# Substitutions in a minibinder against nicotinate-nucleotide adenylyltransferase

The target is a bacterial nicotinate-nucleotide adenylyltransferase, an enzyme of NAD biosynthesis. Its site combines charged helical surfaces with loops that expose backbone groups and a phenylalanine ring. The binder has 63 residues and meets the site with its second and third helices.

Target sequence: MKDKTGVIHGRFQMLHKGHMEYLLAGKERCQHLIIGICNPDPILTKYSDANPHRSLPLSNPLTYFERYQMIQGSLLENNISMEEFDIVPFPINYPELLSNYAPKDAKYYMTIYDQWSMDKKAALEEYGYHVEVMWQRTNEQKFTSGTEVRRRMVAGESWHHLVTDFVYRYVKEHKIDIRIRQIAAEEGKSDD

Starting binder sequence: MTQEQKEKLAKIFSMKELDALYKRLLKKGTDESWKLVKQVFEVAEVKDKEEEEKEEEEEKEEQ

A model of the two together, with the target as the first chain:
């Protein structure tokens, strides 16, 4: 029997095929899927005063709205209708606020890669969320990542095969690949 | 996998076929199928590079 509501969260800086297979697998487990976008605004992302030169705009080059549109468009492209999902902000660093964005009684799906994933699971459970481990994987079992997609954009290496067709078109139409190369160039000048 | 092997497979499989293949391999979820997922993406990269080179040649001819 399917869960009534499932929740998957992530940064989605950039949505890639690994994310999509996880989202589609999660959708198969529930009647309605909520996709939580982490770090929706700078105020919800802590900036370290102890290391101000460690600003990581290359790791967070997309706005919430851009990530929202990439996820929505890619799910529609994969025949998931608008009534089958919602996309919401997901301030993971403030677990006390998560119930403002998703039902507390939903099933929170996670993949466990390492101790950090385990610590996140424990923190969510401590706040009363129902976590279900969908996948247990090693870091070697990632076939791509948002970091790898962005690195390829900077290096001029091929990346279209790592993302959905919708994401590829979106990046080109909005010149996001140019933005990411510019961010990388500026970090190389000031990152030290 | 050697570059020659990747190029041969890139000529045999369409991008759509490679997409379907990695999805099936992910559903199997074995260590063996996981190794094959990585190989599928290596072949897909070759196809991307070939398409990029074709686009560059077309742009030069238009000038």
């Amino acid at each position: 029997m399917k869960d009534k509501t499932g929740v998957i969260h992530g940064r989605f800086q950039m949505l890639h095929k690994g994310h999509m297979e996880y989202l589609l697998a999660g959708k198969e487990r529930c009647q309605h899927l909520i996709i939580g976008i982490c770090n929706p605004d700078p105020i919800l992302t802590k900036y370290s005063d102890a290391n101000p030169h460690r600003s990581l705009p290359l790791s967070n080059p997309l706005t919430y709205f851009e990530r929202y549109q990439m996820i929505q468009g890619s799910l529609l492209e994969n025949n998931i209708s608008m009534e089958e999902f919602d996309i919401v902000p997901f301030p993971i660093n403030y677990p006390e606020l998560l119930s403002n964005y998703a039902p507390k009684d939903a099933k929170y799906y996670m993949t466990i890669y390492d101790q950090w994933s385990m610590d996140k699971k424990a923190a969510l459970e401590e706040y009363g969320y129902h976590v279900e481990v969908m996948w247990q994987r090693t870091n070697e079992q990632k076939f791509t990542s948002g970091t790898e997609v962005r690195r390829r954009m900077v290096a001029g290496e091929s990346w279209h095969h790592l993302v959905t067709d919708f994401v590829y078109r979106y990046v080109k139409e909005h010149k996001i690949d140019i933005r990411i190369r510019q961010i990388a160039a500026e970090e190389g000048k000031s990152d030290d | 996998m050697t570059q020659e092997q990747k190029e041969k497979l890139a000529k045999i499989f369409s991008m759509k076929e490679l997409d379907a293949l990695y999805k099936r391999l992910l559903k199997k979820g074995t260590d063996e199928s996981w190794k094959l997922v990585k190989q599928v993406f290596e072949v897909a990269e070759v196809k991307d590079k070939e398409e990029e080179e074709k686009e560059e040649e077309e742009e030069k001819e238009e000038q």

All structures and binding changes here come from a computational assessment of predicted interfaces, and none is measured. Each round modifies the running best, initially the starting binder, and is compared with it.

## Round 1: D48->L

Binder D48, on helix 3, sits against target S158, H160 and H161, hydrogen bonding to the backbone of both histidines and to the H161 side chain. With leucine, computed binding goes down sharply, and the binder can no longer be placed reliably. Leucine is similar in size but cannot form these bonds, which probably explains the loss.

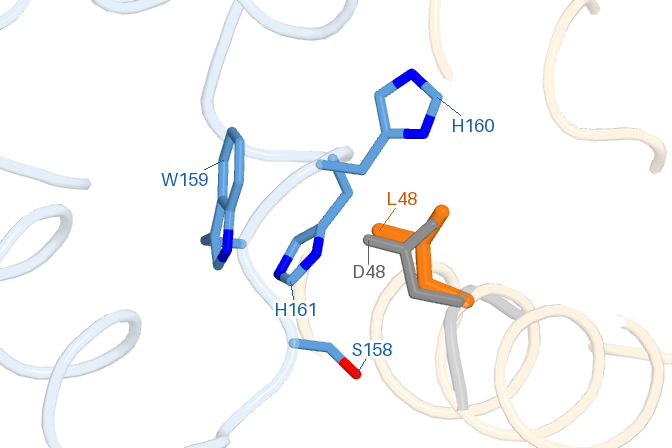
D48->L overlaid on the earlier pose near target S158, H160 and H161, with the old side chain gray, the new one orange and target residues blue. Here and below, any dashes link polar atoms that lie close in one sampled model; only those that persist from model to model count as bonds in the text.

## Round 2: L26->D

On helix 2, binder L26 rests against target E21 and F143. Aspartate is predicted to be very harmful, and no dependable complex emerges. A negative charge may be repelled by target E21, and aspartate also supports a helix poorly.

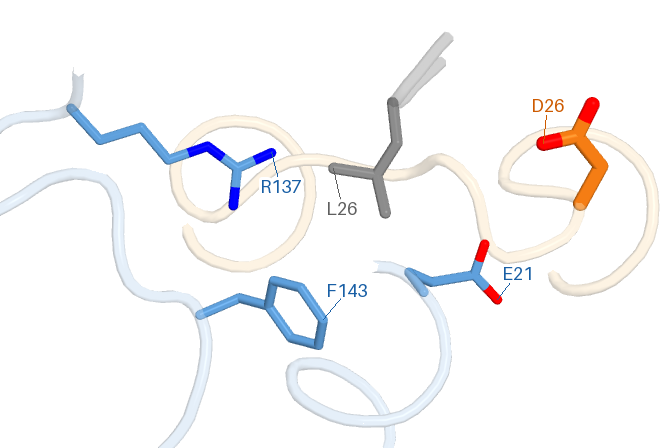
L26->D overlaid on the earlier pose near target E21, R137 and F143.

## Round 3: K27->P and K49->E

Binder K27 on helix 2 grazes target E28, and binder K49 on helix 3 grazes target S158. The pair is predicted to be severely damaging, leaving the binding arrangement uncertain. Proline may disrupt helix 2, although the charge reversal at binder position 49 could also contribute.

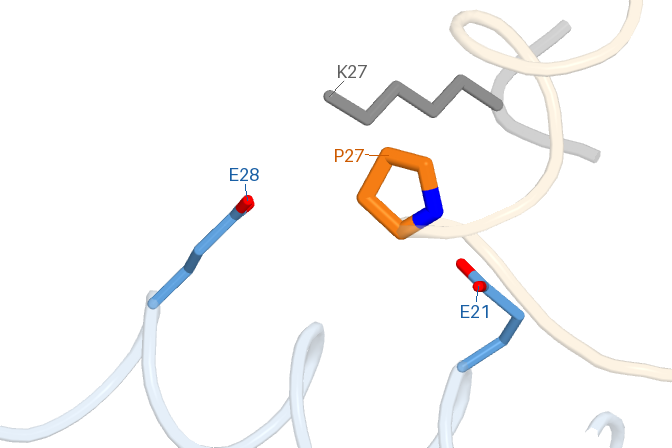
K27->P overlaid on the earlier pose near target E21 and E28.

## Round 4: D31->N and F41->L

Binder D31 only brushes target Q141, while binder F41, in the middle of helix 3, lies among target K17, F143, H161 and L162. Computed binding goes down steeply, with no trustworthy placement. Leucine may be too short to reach across this patch, but its effect cannot be separated from that of D31->N.

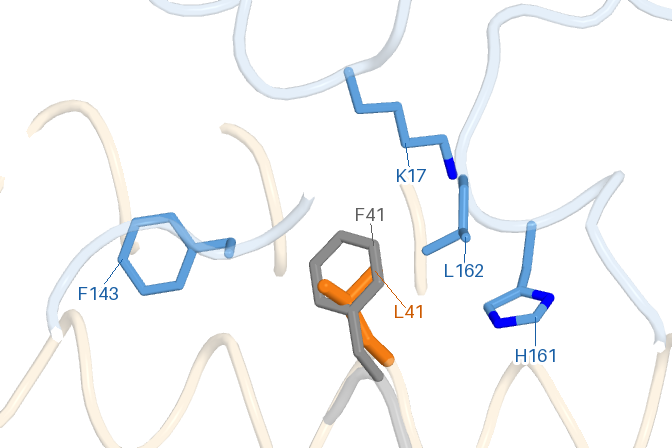
F41->L with target K17, F143, H161 and L162.

## Round 5: D48->H

Histidine replaces the binder aspartate that hydrogen bonds to target H160 and H161. It is predicted to be strongly harmful, and the complex is poorly defined. Although polar, the bulkier ring probably cannot reproduce the way a compact carboxylate accepts bonds from neighboring backbone NH groups.

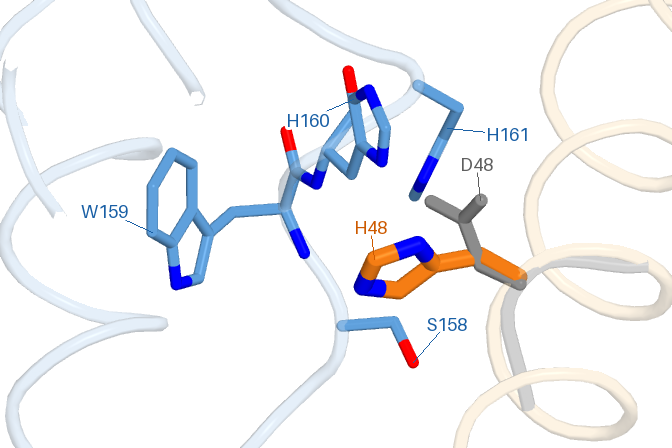
D48->H overlaid on the earlier pose near target S158, H160 and H161.

## Round 6: M15->V and F41->R

Binder M15 on helix 2 has marginal contact with target H161, and binder F41 touches target K17, F143, H161 and L162. Computed binding goes up, and this pair enters the running best.

Binder V15 has no consistent target contact. Binder R41 stays against target F143 and L162 and hydrogen bonds to the F143 backbone. Arginine's long stem and polar tip plausibly suit this mixed surface, though neither substitution is tested alone.

Elsewhere, binder Y22 gains contact with target F143 but loses its hydrogen bond to target E21. The backbone of binder L26 bonds to target R137, and binder D31 bonds to target Q141. Binder W34 leaves target F143, and binder K38 releases the target E140 backbone.

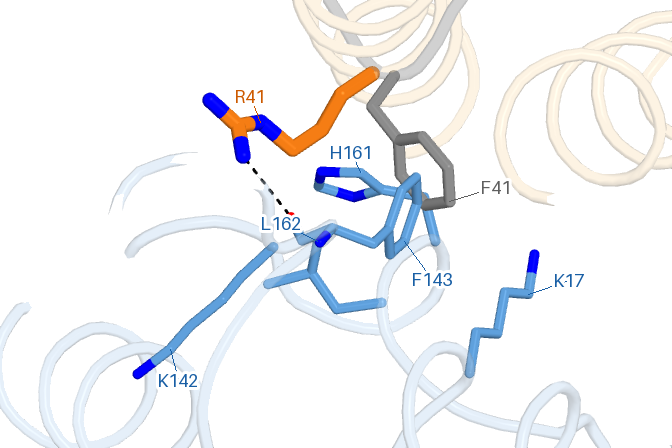
F41->R with target K17, K142, F143, H161 and L162.

## Round 7: G29->T, E52->Q and E55->S

Binder G29, in the loop between helices 2 and 3, skims target Q141. Binder E52 hydrogen bonds to target S158, and binder E55 has no lasting contact. Together the substitutions are predicted to be very damaging, and the docking becomes unreliable. The turn may need glycine's flexibility, or target S158 may prefer a charged partner.

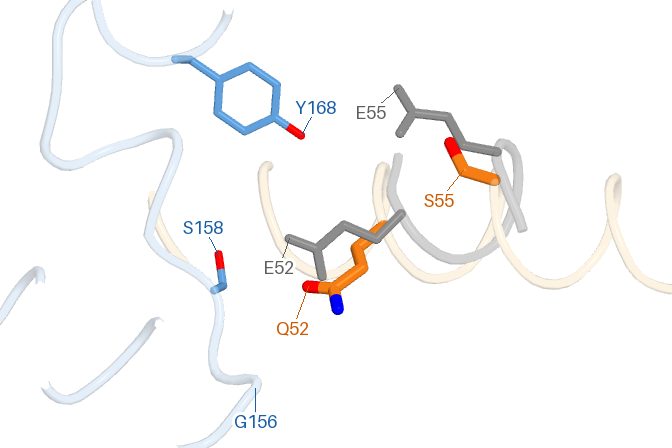
E52->Q and E55->S with target G156, S158 and Y168.

## Round 8: G29->R and W34->Y

Binder G29 lies at the edge of target Q141, and binder W34, early in helix 3, leans on target R137, Q141 and K142. Computed binding goes far down, without a credible complex. Tyrosine offers less surface than tryptophan, and the loop again loses its glycine, so either change could be responsible.

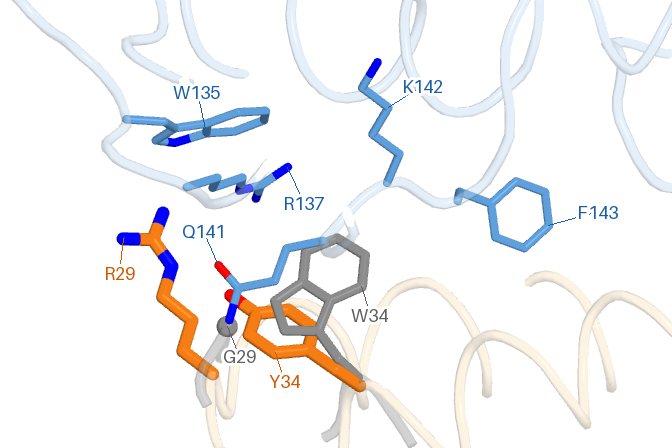
W34->Y and G29->R overlaid on the earlier pose near target R137, Q141, K142 and F143.

## Round 9: K23->H, D48->Q and K49->N

Binder K23 on helix 2 touches target E21, binder D48 bonds to target H160 and H161, and binder K49 brushes target S158. The combination is predicted to be highly harmful, and the binder's position is unresolved. Given rounds 1 and 5, losing the aspartate is the leading suspect, since glutamine is longer and uncharged. The other substitutions may contribute.

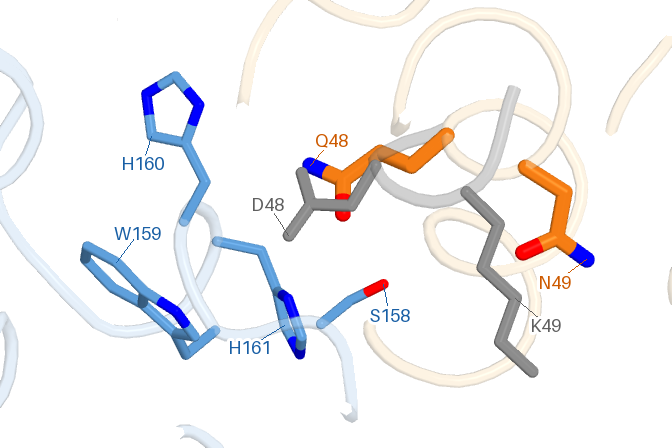
D48->Q and K49->N overlaid on the earlier pose near target S158, H160 and H161.

## Round 10: V37->I

Binder V37, on helix 3, touches the ring of target F143. Isoleucine is predicted to be strongly advantageous and joins the running best.

Binder I37 keeps that contact. Binder K38 now hydrogen bonds to the backbone of target E140 and K142, and binder R41 forms a salt bridge with target E148, while the binder L26 backbone loses its bond to target R137. The extra carbon probably fills space beside the ring and settles the helix where its polar neighbors find partners.

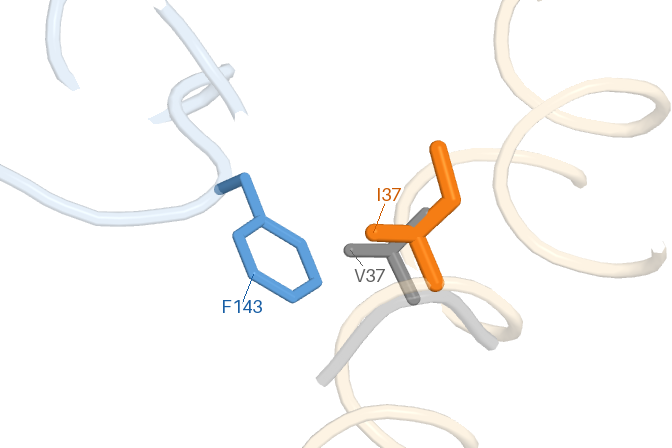
V37->I with target F143.

## Round 11: A44->L

Binder A44, further along helix 3, rests against target H161. Leucine is predicted to be harmless, with computed binding about level, and the running best keeps alanine. Binder L44 touches the same histidine and gains no new partner, suggesting spare room here.

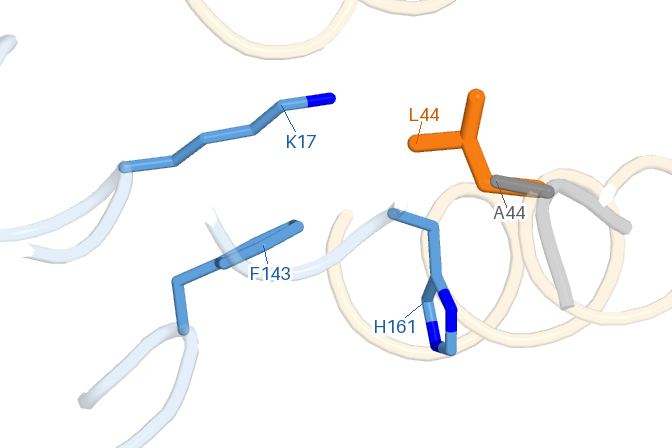
A44->L with target K17, F143 and H161.

## Round 12: E45->D and E52->F

Binder E45 forms a salt bridge with target R152 and touches target H161, while binder E52 hydrogen bonds to target S158. Computed binding goes down heavily, and no convincing arrangement remains. Aspartate may fall short of the arginine, and phenylalanine cannot replace the bond to serine. Their separate costs are unknown.

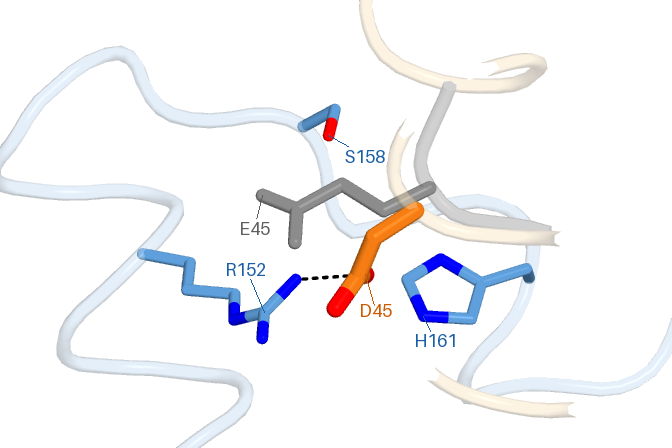
E45->D with target R152, S158 and H161.

## Round 13: K23->R, L26->A and A44->L

Binder K23 touches target E21, binder L26 now lies against target E21 and W135, and binder A44 meets target H161. The set is predicted to be helpful, and all three substitutions pass into the running best.

Binder R23 reaches target L24 as well as E21, binder A26 just brushes target E21 and R137, and binder L44 remains against target H161. Binder Y22 regains its hydrogen bond to target E21, binder D19 nestles against target K17, and binder E51 bonds to target H160. Since A44->L alone made little difference, the gain may come from helix 2, where a longer side chain and a smaller one could allow a closer fit.

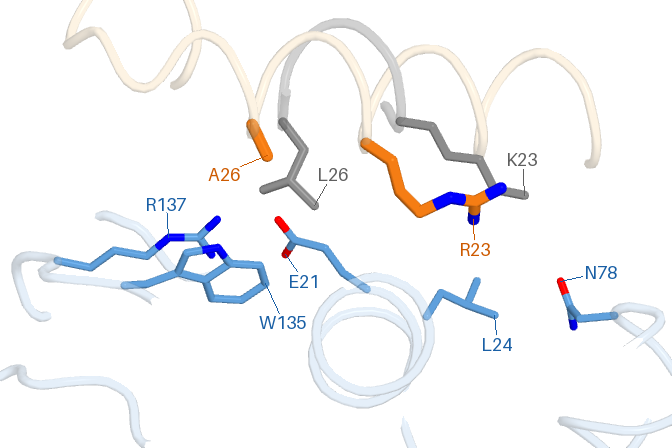
K23->R and L26->A with target E21, L24, W135 and R137.

## Round 14: W34->Y and E45->A

Binder W34 covers target R137, Q141 and K142, and binder E45 pairs with target R152 beside H161. Computed binding goes down, so the running best stands.

Binder Y34 hydrogen bonds to target R137 and touches Q141 but loses K142. Binder A45 keeps contact with target H161 without the salt bridge. Binder K38 loses its bond to the target K142 backbone, while binder A26 settles against target E21 and bonds through its backbone to target R137. The losses apparently outweigh the gains. Because tyrosine allows a defined complex here, G29->R becomes more suspect in round 8.

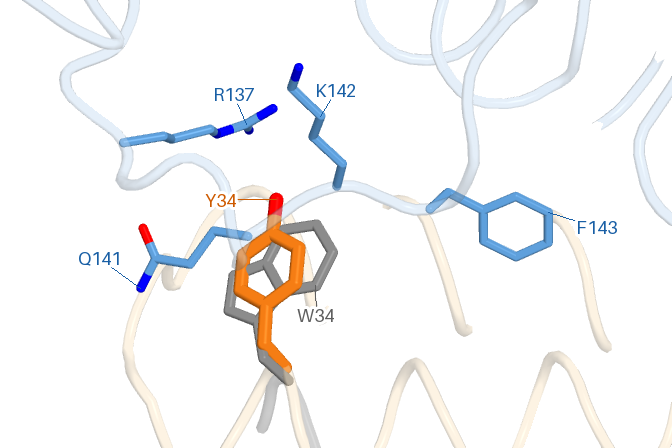
W34->Y with target R137, Q141, K142 and F143.

## Round 15: Y22->W and D48->L

Binder Y22, on helix 2, lies against target K17, E21 and F143 and hydrogen bonds to E21. Binder D48 still bonds to target H160 and H161. The pair is predicted to be severely damaging, with no reliable docking. D48->L did comparable harm alone in round 1, so this says little about tryptophan.

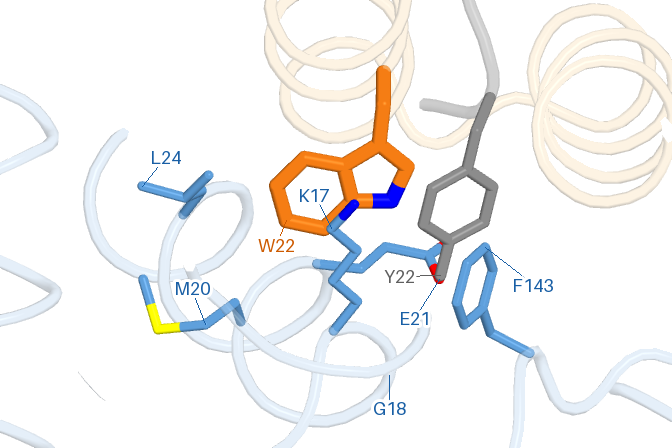
Y22->W with target K17, G18, E21 and F143.

## Round 16: Y22->F

This substitution removes only the hydroxyl from binder Y22, which bonds to target E21 and sits by target K17 and F143. Computed binding goes down sharply, and the placement becomes uncertain. The hydroxyl probably helps position helix 2. However, round 6 came out ahead despite losing the E21 bond, so that bond may not be the whole explanation.

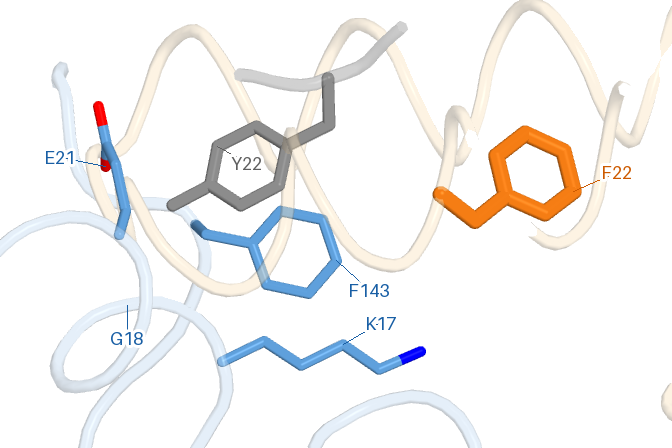
Y22->F overlaid on the earlier pose near target K17, E21 and F143.

## Round 17: A26->G

Binder A26 makes only glancing contact with target E21 and R137. Glycine is predicted to be very harmful, and the complex cannot be placed with assurance. Such light contacts do not explain the loss. Glycine, like aspartate in round 2, may destabilize a helix that leucine and alanine both support.

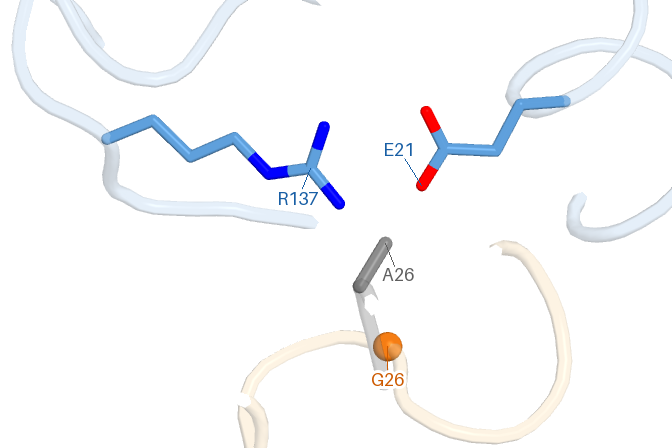
A26->G overlaid on the earlier pose near target E21 and R137.

## The resulting design

The best design overall comes from round 13 and carries M15->V, K23->R, L26->A, V37->I, F41->R and A44->L. Its computed binding is far above that of the starting binder, and its interface is predicted with confidence.

Final binder sequence: MTQEQKEKLAKIFSVKELDALYRRLAKKGTDESWKLIKQVREVLEVKDKEEEEKEEEEEKEEQ

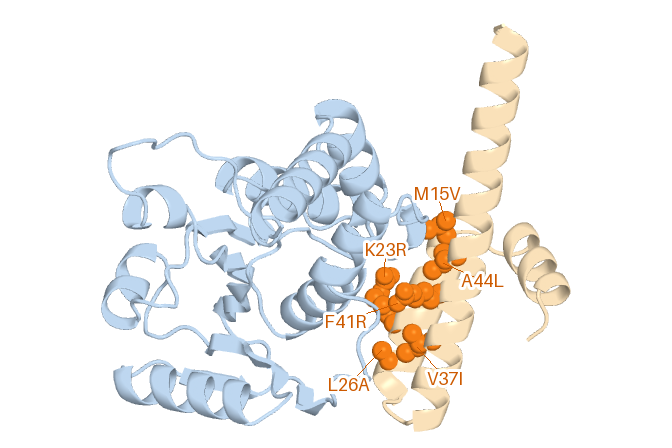
The whole final complex, with the target pale blue, the binder pale orange and side chains that differ from the start as orange spheres.

## What this target wants from a binder

On binder helix 3, the predictions favor aspartate at 48 against target H160 and H161, and isoleucine at 37 against target F143. Both are supported by single substitutions. Evidence from combined changes favors arginine at binder position 41, reaching target F143 and E148, tryptophan at 34 over target R137, Q141 and K142, and glutamates at 45 and 52 for target R152 and S158. Binder position 44 accepts alanine or leucine.

On binder helix 2, the predictions favor tyrosine at 22, with its hydroxyl, near target E21. The best design also has a salt bridge from binder D19 to target K17, arginine at 23 reaching target L24, and a small, helix-forming alanine at 26.

The predictions argue against replacing binder D48, removing the Y22 hydroxyl, or putting aspartate or glycine at binder position 26. More tentatively, they disfavor proline within helix 2 and loss of the binder's loop glycine, G29.